Biochemist: The target is the VirK protein from Aquicella, possibly just one domain of it: MKIHSIGLKAAALVTGFISPVCMASQALTSYDQLLQALHQGDDVKAIVYFDKCVLKPLPGIKMLKAESDTGGTSTRINFSIFSHYKVKTDAGQERYVIATSNTILTEHAALGLVHAYGRLRVYEDNSAEFHAAYYDAKTYALKGGANYLCRISSGADDGAVVLKE

The starting design is a 67-residue minibinder: QPESQKEWLLRMMQKYMEEMFEEFFRMFEERIKENGGDSEEMAELLKELQEYIQMFQEQYQWFMRNQ

A model of the two together, with the target as the first chain:
């Protein structure tokens, strides 16, 4: 009767382990989940779909109109290094933000070879800002930039910022 | 969840369009004060405004297609 005894213990163990162990990337759907994941030391990556964001003009900065020619509808940025702090809004209200940034030497279809600076800020209300700035590869002169106002993608909403650990 | 992603995006697009028009009106007023509304500078500013309006229209069309 080993099969009967093993079957009963296996049923109990299966009940205790029925929760699937997912080895694939998990979607994070909020500021709170992102903060928790980062504090646990998880590797988190973001994909930002710019066509689902609102492009905010940068007065006095050359607009990145040629970006539409590049097919650059999305970008990836990792939370390899991040900061968590308070900022003051234009209305004087304080909000917490989780921020990450990087700079890479790359080719921009309209600007040629540039240092591309990208910064993602995620706010408590699940809004996000992506700031792009492009600097001349040799002189570091600012050639152009853009700000994007976005939201975190959730299970209920198809937002522009997809967060995965 | 009181506000959907689509509702939020449309509200933000309206907010930024209003802010953009306010900024462009201020810039038009300054150009008129400084040099009496030089026609080349005013035409360049109008072209920039038209480009921003087109940008918002394209985003609106994209959002409406993805409902």
């Amino acid at each position: 009767m080993k099969i009967h005894s093993i079957g009963l213990k296996a049923a109990a163990l299966v009940t205790g382990f029925i929760s699937p162990v997912c080895m694939a990337s998990q979607a994070l759907t909020s500021y709170d989940q992102l903060l928790q994941a980062l504090h646990q030391g998880d590797d988190v990556k973001a994909i930002v779909y710019f066509d689902k964001c609102v492009l905010k003009p940068l007065p006095g900065i050359k607009m990145l109109k040629a970006e539409s020619d590049t097919g650059g509808t999305s970008t990836r940025i990792n939370f390899s290094i991040f900061s968590h702090y308070k900022v003051k809004t234009d209305a004087g209200q304080e909000r917490y933000v989780i921020a990450t940034s990087n700079t890479i030497l790359t080719e921009h279809a309209a600007l040629g070879l540039v240092h591309a600076y990208g910064r993602l800020r995620v706010y408590e209300d699940n809004s996000a800002e992506f700031h792009a700035a492009y600097y001349d590869a040799k002189t570091y002169a600012l050639k152009g930039g853009a700000n994007y106002l976005c939201r975190i993608s959730s299970g209920a909403d198809d937002g522009a910022v997809v967060l995965k650990e | 969840q009181p506000e959907s992603q689509k509702e939020w995006l449309l509200r933000m697009m309206q907010k930024y369009m209003e802010e953009m028009f306010e900024e462009f009106f201020r810039m038009f007023e300054e150009r008129i004060k400084e040099n009496g509304g030089d026609s080349e500078e005013m035409a360049e500013l109008l072209k920039e405004l038209q480009e921003y309006i087109q940008m918002f229209q394209e985003q609106y069309q994209w959002f409406m297609r993805n409902q």

Which part of the target are we looking at?

Structural biologist: The site comprises D51 to G60, running from a helix through a strand into a loop, together with strand residues L149 to R151 and loop residues D157 to A160. The starting binder has no reliable placement on it. All structures and effects here are computed predictions, not measurements, and real binding may differ.

Biochemist: The first step makes Y52->W and F63->Y in the binder's second helix. What happens?

Structural biologist: The pair is predicted to be neutral. W52 rests against target P57, while Y63 finds no lasting partner. The parent sequence, meaning the best design so far, stays unchanged.

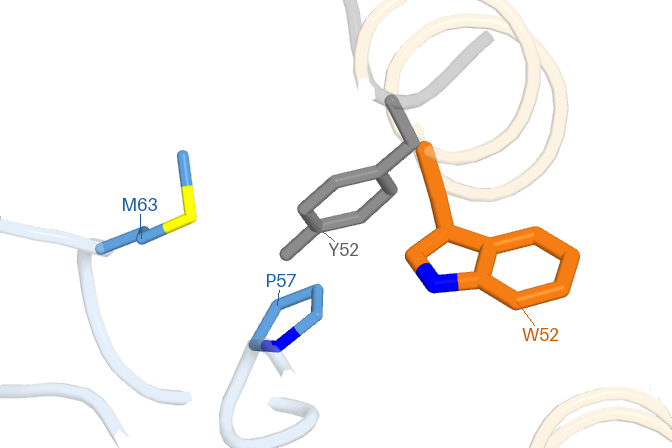
Binder Y52->W near target P57 and M63, with the old side chain gray, the new one orange and target residues blue. Here and below, any dashes link polar atoms that lie close in one sampled model; some don't hold up in repeat predictions, and the text doesn't count them.

Biochemist: What about Y16->D in the first helix, with E51->Y and W62->S in the second?

Structural biologist: Predicted affinity falls, so these are dropped. Two aromatic side chains are removed and another is added, but neither design docks convincingly, so contacts cannot explain the result.

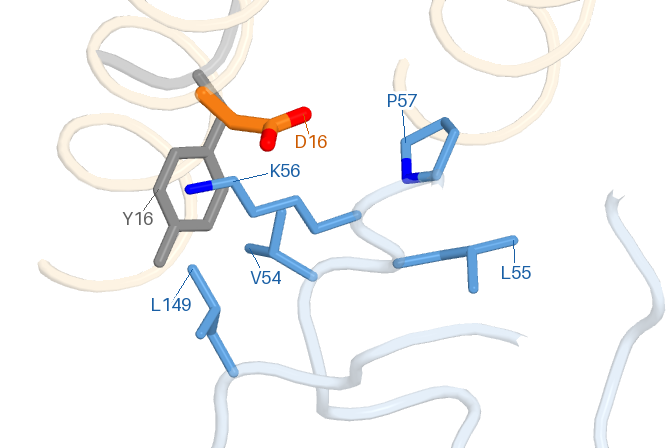
Binder Y16->D beside target V54 to P57 and L149.

Biochemist: And Q5->N alone, early in the first helix?

Structural biologist: That substitution is predicted to be beneficial and enters the parent sequence. The binder now takes a defined position, with N5 hydrogen bonding to the backbone of target K52 and D158 and lying against D158 and G159. Asparagine is one methylene shorter than glutamine, which may put its amide at a better distance from those backbone groups.

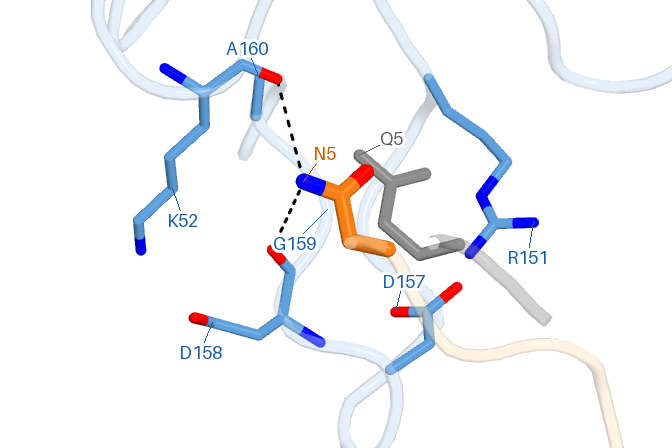
Binder Q5->N among target K52, R151 and D157 to A160.

Biochemist: How do W8->D and Q59->M fare, one in each helix?

Structural biologist: They are strongly disfavored by the calculation and are discarded. W8 covers target L149, C150 and R151, while Q59 touches target L55 and hydrogen bonds to its backbone. Aspartate lacks the broad ring and methionine lacks the amide, so either change could explain why the variant loses its defined position.

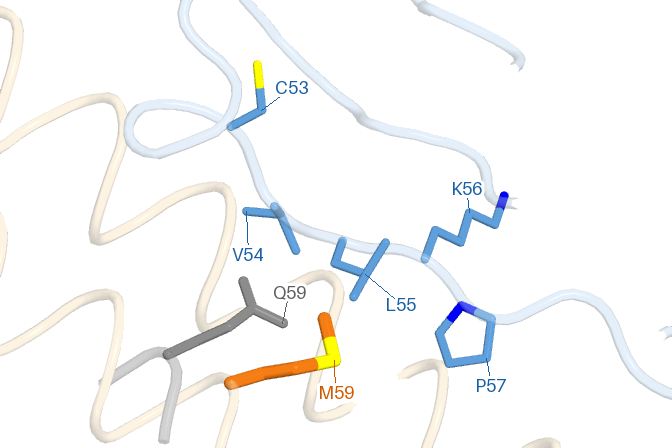
Binder Q59->M by target C53 to P57, with the variant superimposed on the earlier design's pose.

Biochemist: What comes of M12->L and Y16->S, both in the first helix?

Structural biologist: Predicted affinity falls sharply, and the parent sequence stands. There, M12 meets target L149, and Y16 lies against target K56 and P57, hydrogen bonding to the P57 backbone. The variant cannot be placed reliably. Serine's short reach or leucine's branching might spoil the fit, but this step cannot separate them.

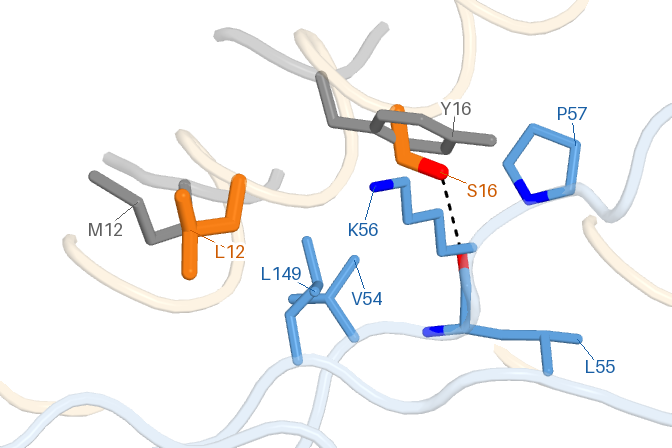
Binder Y16->S and M12->L with target V54 to P57 and L149.

Biochemist: Suppose we take N5->D in the first helix and M55->I in the second?

Structural biologist: The combination is predicted to be deleterious and is not kept. N5 has its hydrogen bonds to the target backbone, and M55 contacts target L55, P57 and M63, whereas the variant has no clear docking. Aspartate cannot donate hydrogen bonds as the amide does, and target D158 may repel it, though the shorter isoleucine could also contribute.

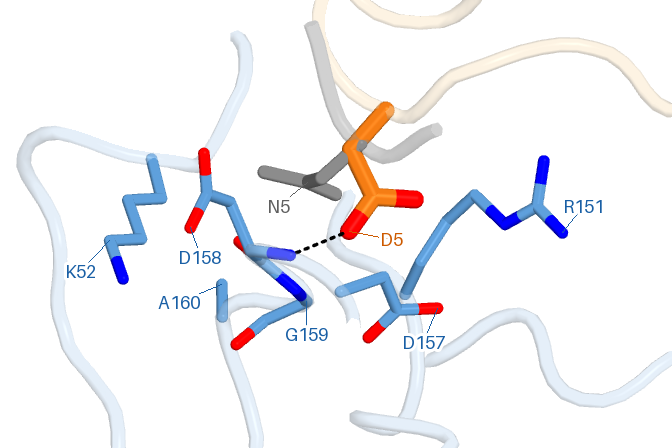
Binder N5->D among target K52, R151 and D157 to A160.

Biochemist: What do L9->A in the first helix and W62->Y in the second do?

Structural biologist: Predicted affinity rises, and both are carried forward. L9 sits against target K52, C53 and V54, whereas A9 only grazes V54. Y62 keeps tryptophan's contact with target D51 and adds a hydrogen bond, a natural role for a hydroxyl beside a carboxylate. Elsewhere, binder F63 gains contact with target K52, and N5 loses its bond to the target D158 backbone. The new bond or reduced crowding at position 9 may be responsible.

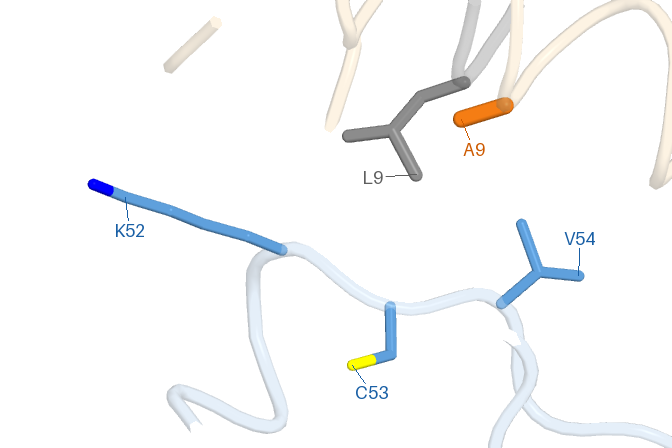
Binder L9->A facing target K52, C53 and V54.

Biochemist: And S4->L in the opening loop, with F63->V in the second helix?

Structural biologist: They are predicted to be severely damaging, so neither stays. S4 uses its backbone to hydrogen bond with target R151, and F63 leans on target K52 and C53. The variant has no dependable placement. Valine may be too short to replace the ring, or leucine may shift the loop.

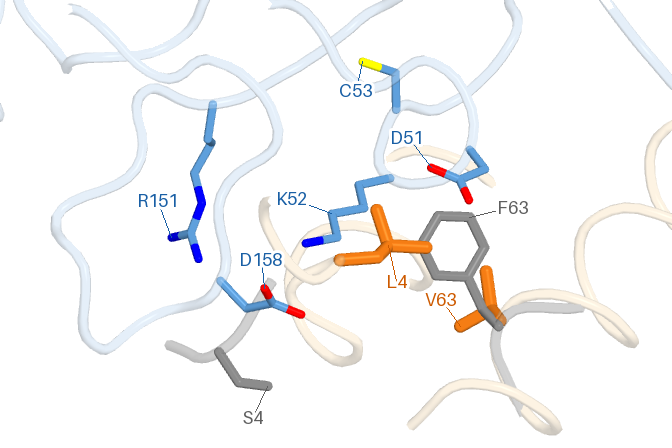
Binder S4->L and F63->V near target D51 to C53, R151 and D158, with the variant overlaid on the earlier design's pose.

Biochemist: How about F56->P in the second helix and Q67->G at the C terminus?

Structural biologist: This step is disfavored by the calculation and set aside. F56's contact with target P57 disappears, as do Q67's faint contacts with target D51, K52 and D158. Binder Y52 also loses P57, which would fit proline distorting the helix, although its effect is not isolated.

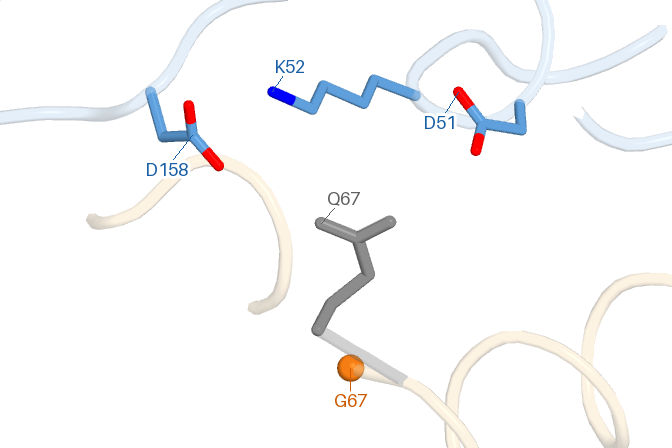
Binder Q67->G near target D51, K52 and D158.

Biochemist: Does R65->K, late in the second helix, change anything?

Structural biologist: It is predicted to be neutral, and the parent sequence keeps arginine. Both side chains are positive, and neither engages the target consistently.

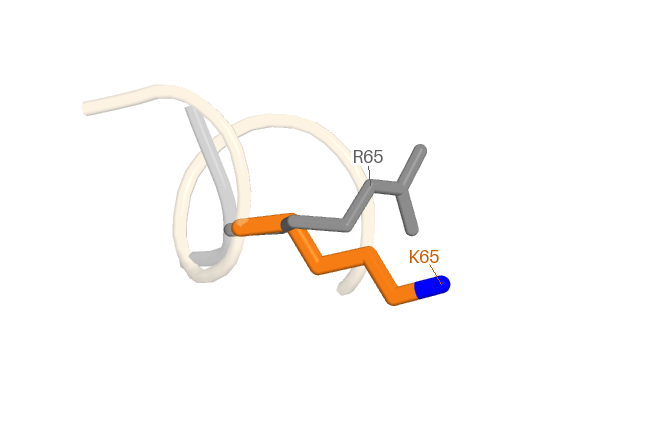
Binder R65->K, with no target residue near enough to draw.

Biochemist: What about M27->Q in the first helix?

Structural biologist: The substitution is predicted to be tolerated, without a gain, and is not adopted. Nonpolar or polar, this residue makes no stable contact with the target.

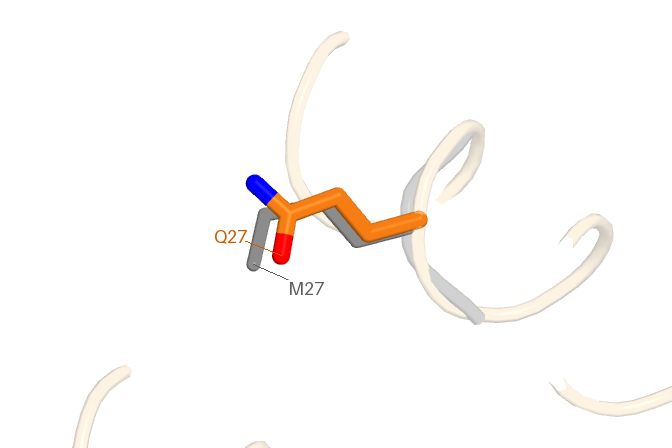
Binder M27->Q, with the old binder overlaid on the new pose and no target residue within drawing range.

Biochemist: And reversing a charge in that helix with E19->R?

Structural biologist: Predicted affinity holds about level, so E19 stays. Glutamate has no regular partner, while arginine forms a salt bridge with target D90. An exposed ion pair may barely repay the cost of shedding water and ordering a long side chain.

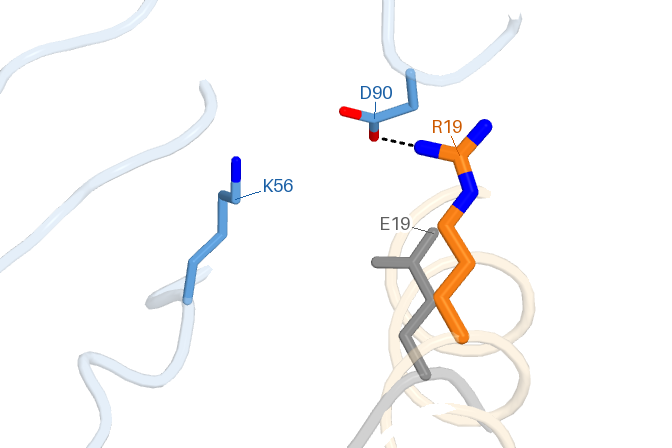
Binder E19->R with target K56 and D90.

Biochemist: What follows from M13->I, also in the first helix?

Structural biologist: It is predicted to be advantageous and joins the parent sequence. Both residues contact target V54, so the partners alone do not explain the gain. The more rigid, branched isoleucine may fit that small hydrophobic surface more snugly.

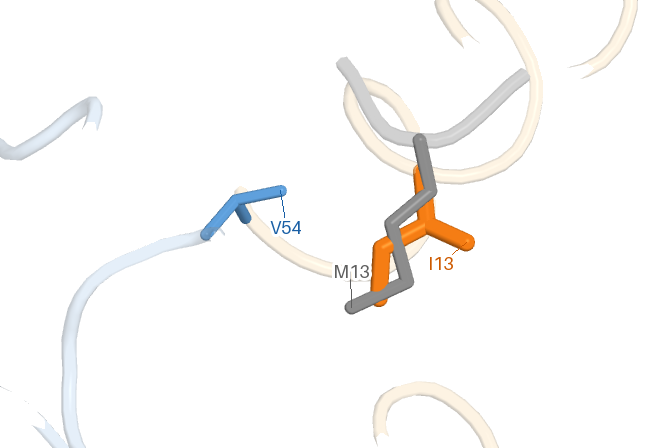
Binder M13->I beside target V54.

Biochemist: How does F56->Y fare in the second helix?

Structural biologist: The calculation favors it, and it is retained. Either ring sits against target P57, as aromatic rings often do with proline. A salt bridge between binder E58 and target K65 is lost, and the hydroxyl gains no evident partner, so the contacts leave this improvement unexplained.

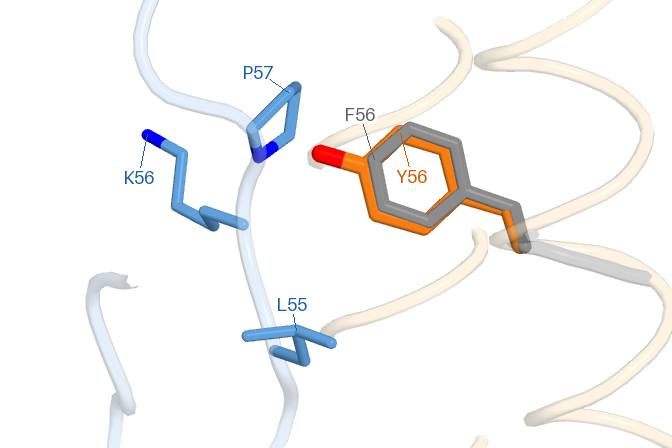
Binder F56->Y alongside target L55, K56 and P57.

Biochemist: And Y52->N, one turn earlier?

Structural biologist: That is predicted to be neutral, and tyrosine remains. Y52 rests on target P57, which asparagine only brushes. Perhaps binder Y56 covers the proline well enough to make this ring dispensable.

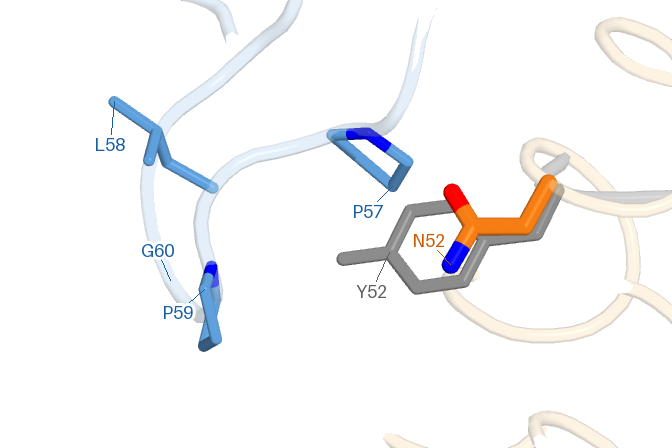
Binder Y52->N near target P57 to G60.

Biochemist: What happens with Y16->E and F24->Y in the first helix, plus M55->T in the second?

Structural biologist: Predicted affinity rises, and all three are kept. In the current parent sequence, Y16 contacts target V54, K56 and L149. E16 keeps the latter two and forms a salt bridge with K56. Position 24 has no persistent contact either way, and T55 only skims target P57, where M55 meets both L55 and P57. Target V54 also gains binder M12 and loses W8.

The charge pair is a plausible cause, but it is not isolated. Aspartate at position 16 belongs to a disfavored step, though it is shorter and comes with different substitutions in a different parent sequence.

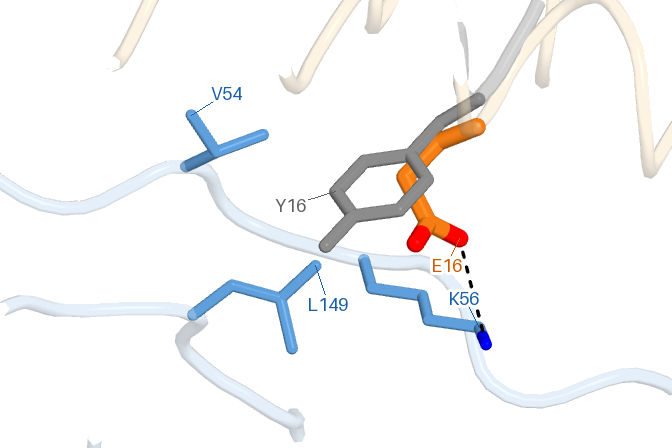
Binder Y16->E with target V54, K56 and L149.

Biochemist: Which design is best overall?

Structural biologist: The one from that step, whose predicted affinity is far above the start's and whose interface is modelled with confidence. It carries Q5->N, L9->A, M13->I, Y16->E, F24->Y, M55->T, F56->Y and W62->Y, giving: QPESNKEWALRMIQKEMEEMFEEYFRMFEERIKENGGDSEEMAELLKELQEYIQTYQEQYQYFMRNQ

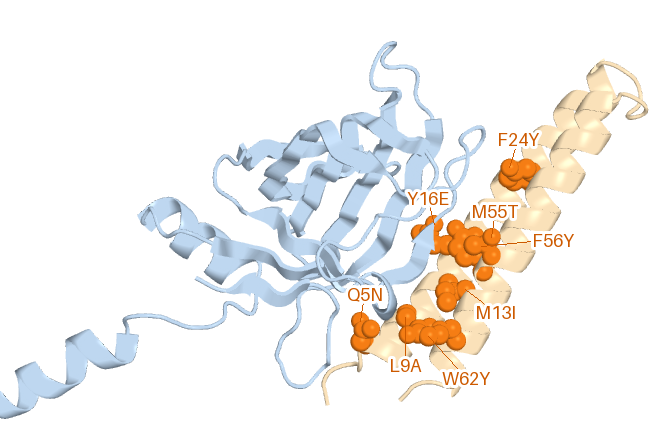
The whole final complex, with the target pale blue, the binder pale orange and side chains that differ from the start as orange spheres.

Biochemist: So what does this target want from a binder?

Structural biologist: The predictions favor hydrophobic cover for its strands and P57, along with hydrogen bonds to its backbone. The clearest preferences come from single substitutions in the binder: a short amide at N5 for the target K52 backbone, a branched hydrophobe at I13 for V54, and tyrosine at 56 for P57.

Other preferences rest on contacts and combined steps. In the first helix, the predictions favor a broad ring at W8 over target L149 to R151, flexible M12 against V54 and L149, and acidic E16 beside K56. In the second, they favor the Q59 amide at the target L55 backbone, the Y62 hydroxyl at D51 and the F63 ring against K52. Binder E3 and S4 hold target R151 through their backbones, with E3 adding a salt bridge.

The same combined steps argue against aspartate at binder position 5 or 8, serine at 16, proline at 56, methionine at 59 and valine at 63, though none is tested alone. Little is expected from the changes at 27 and 65, away from the interface, or from an extra salt bridge at 19.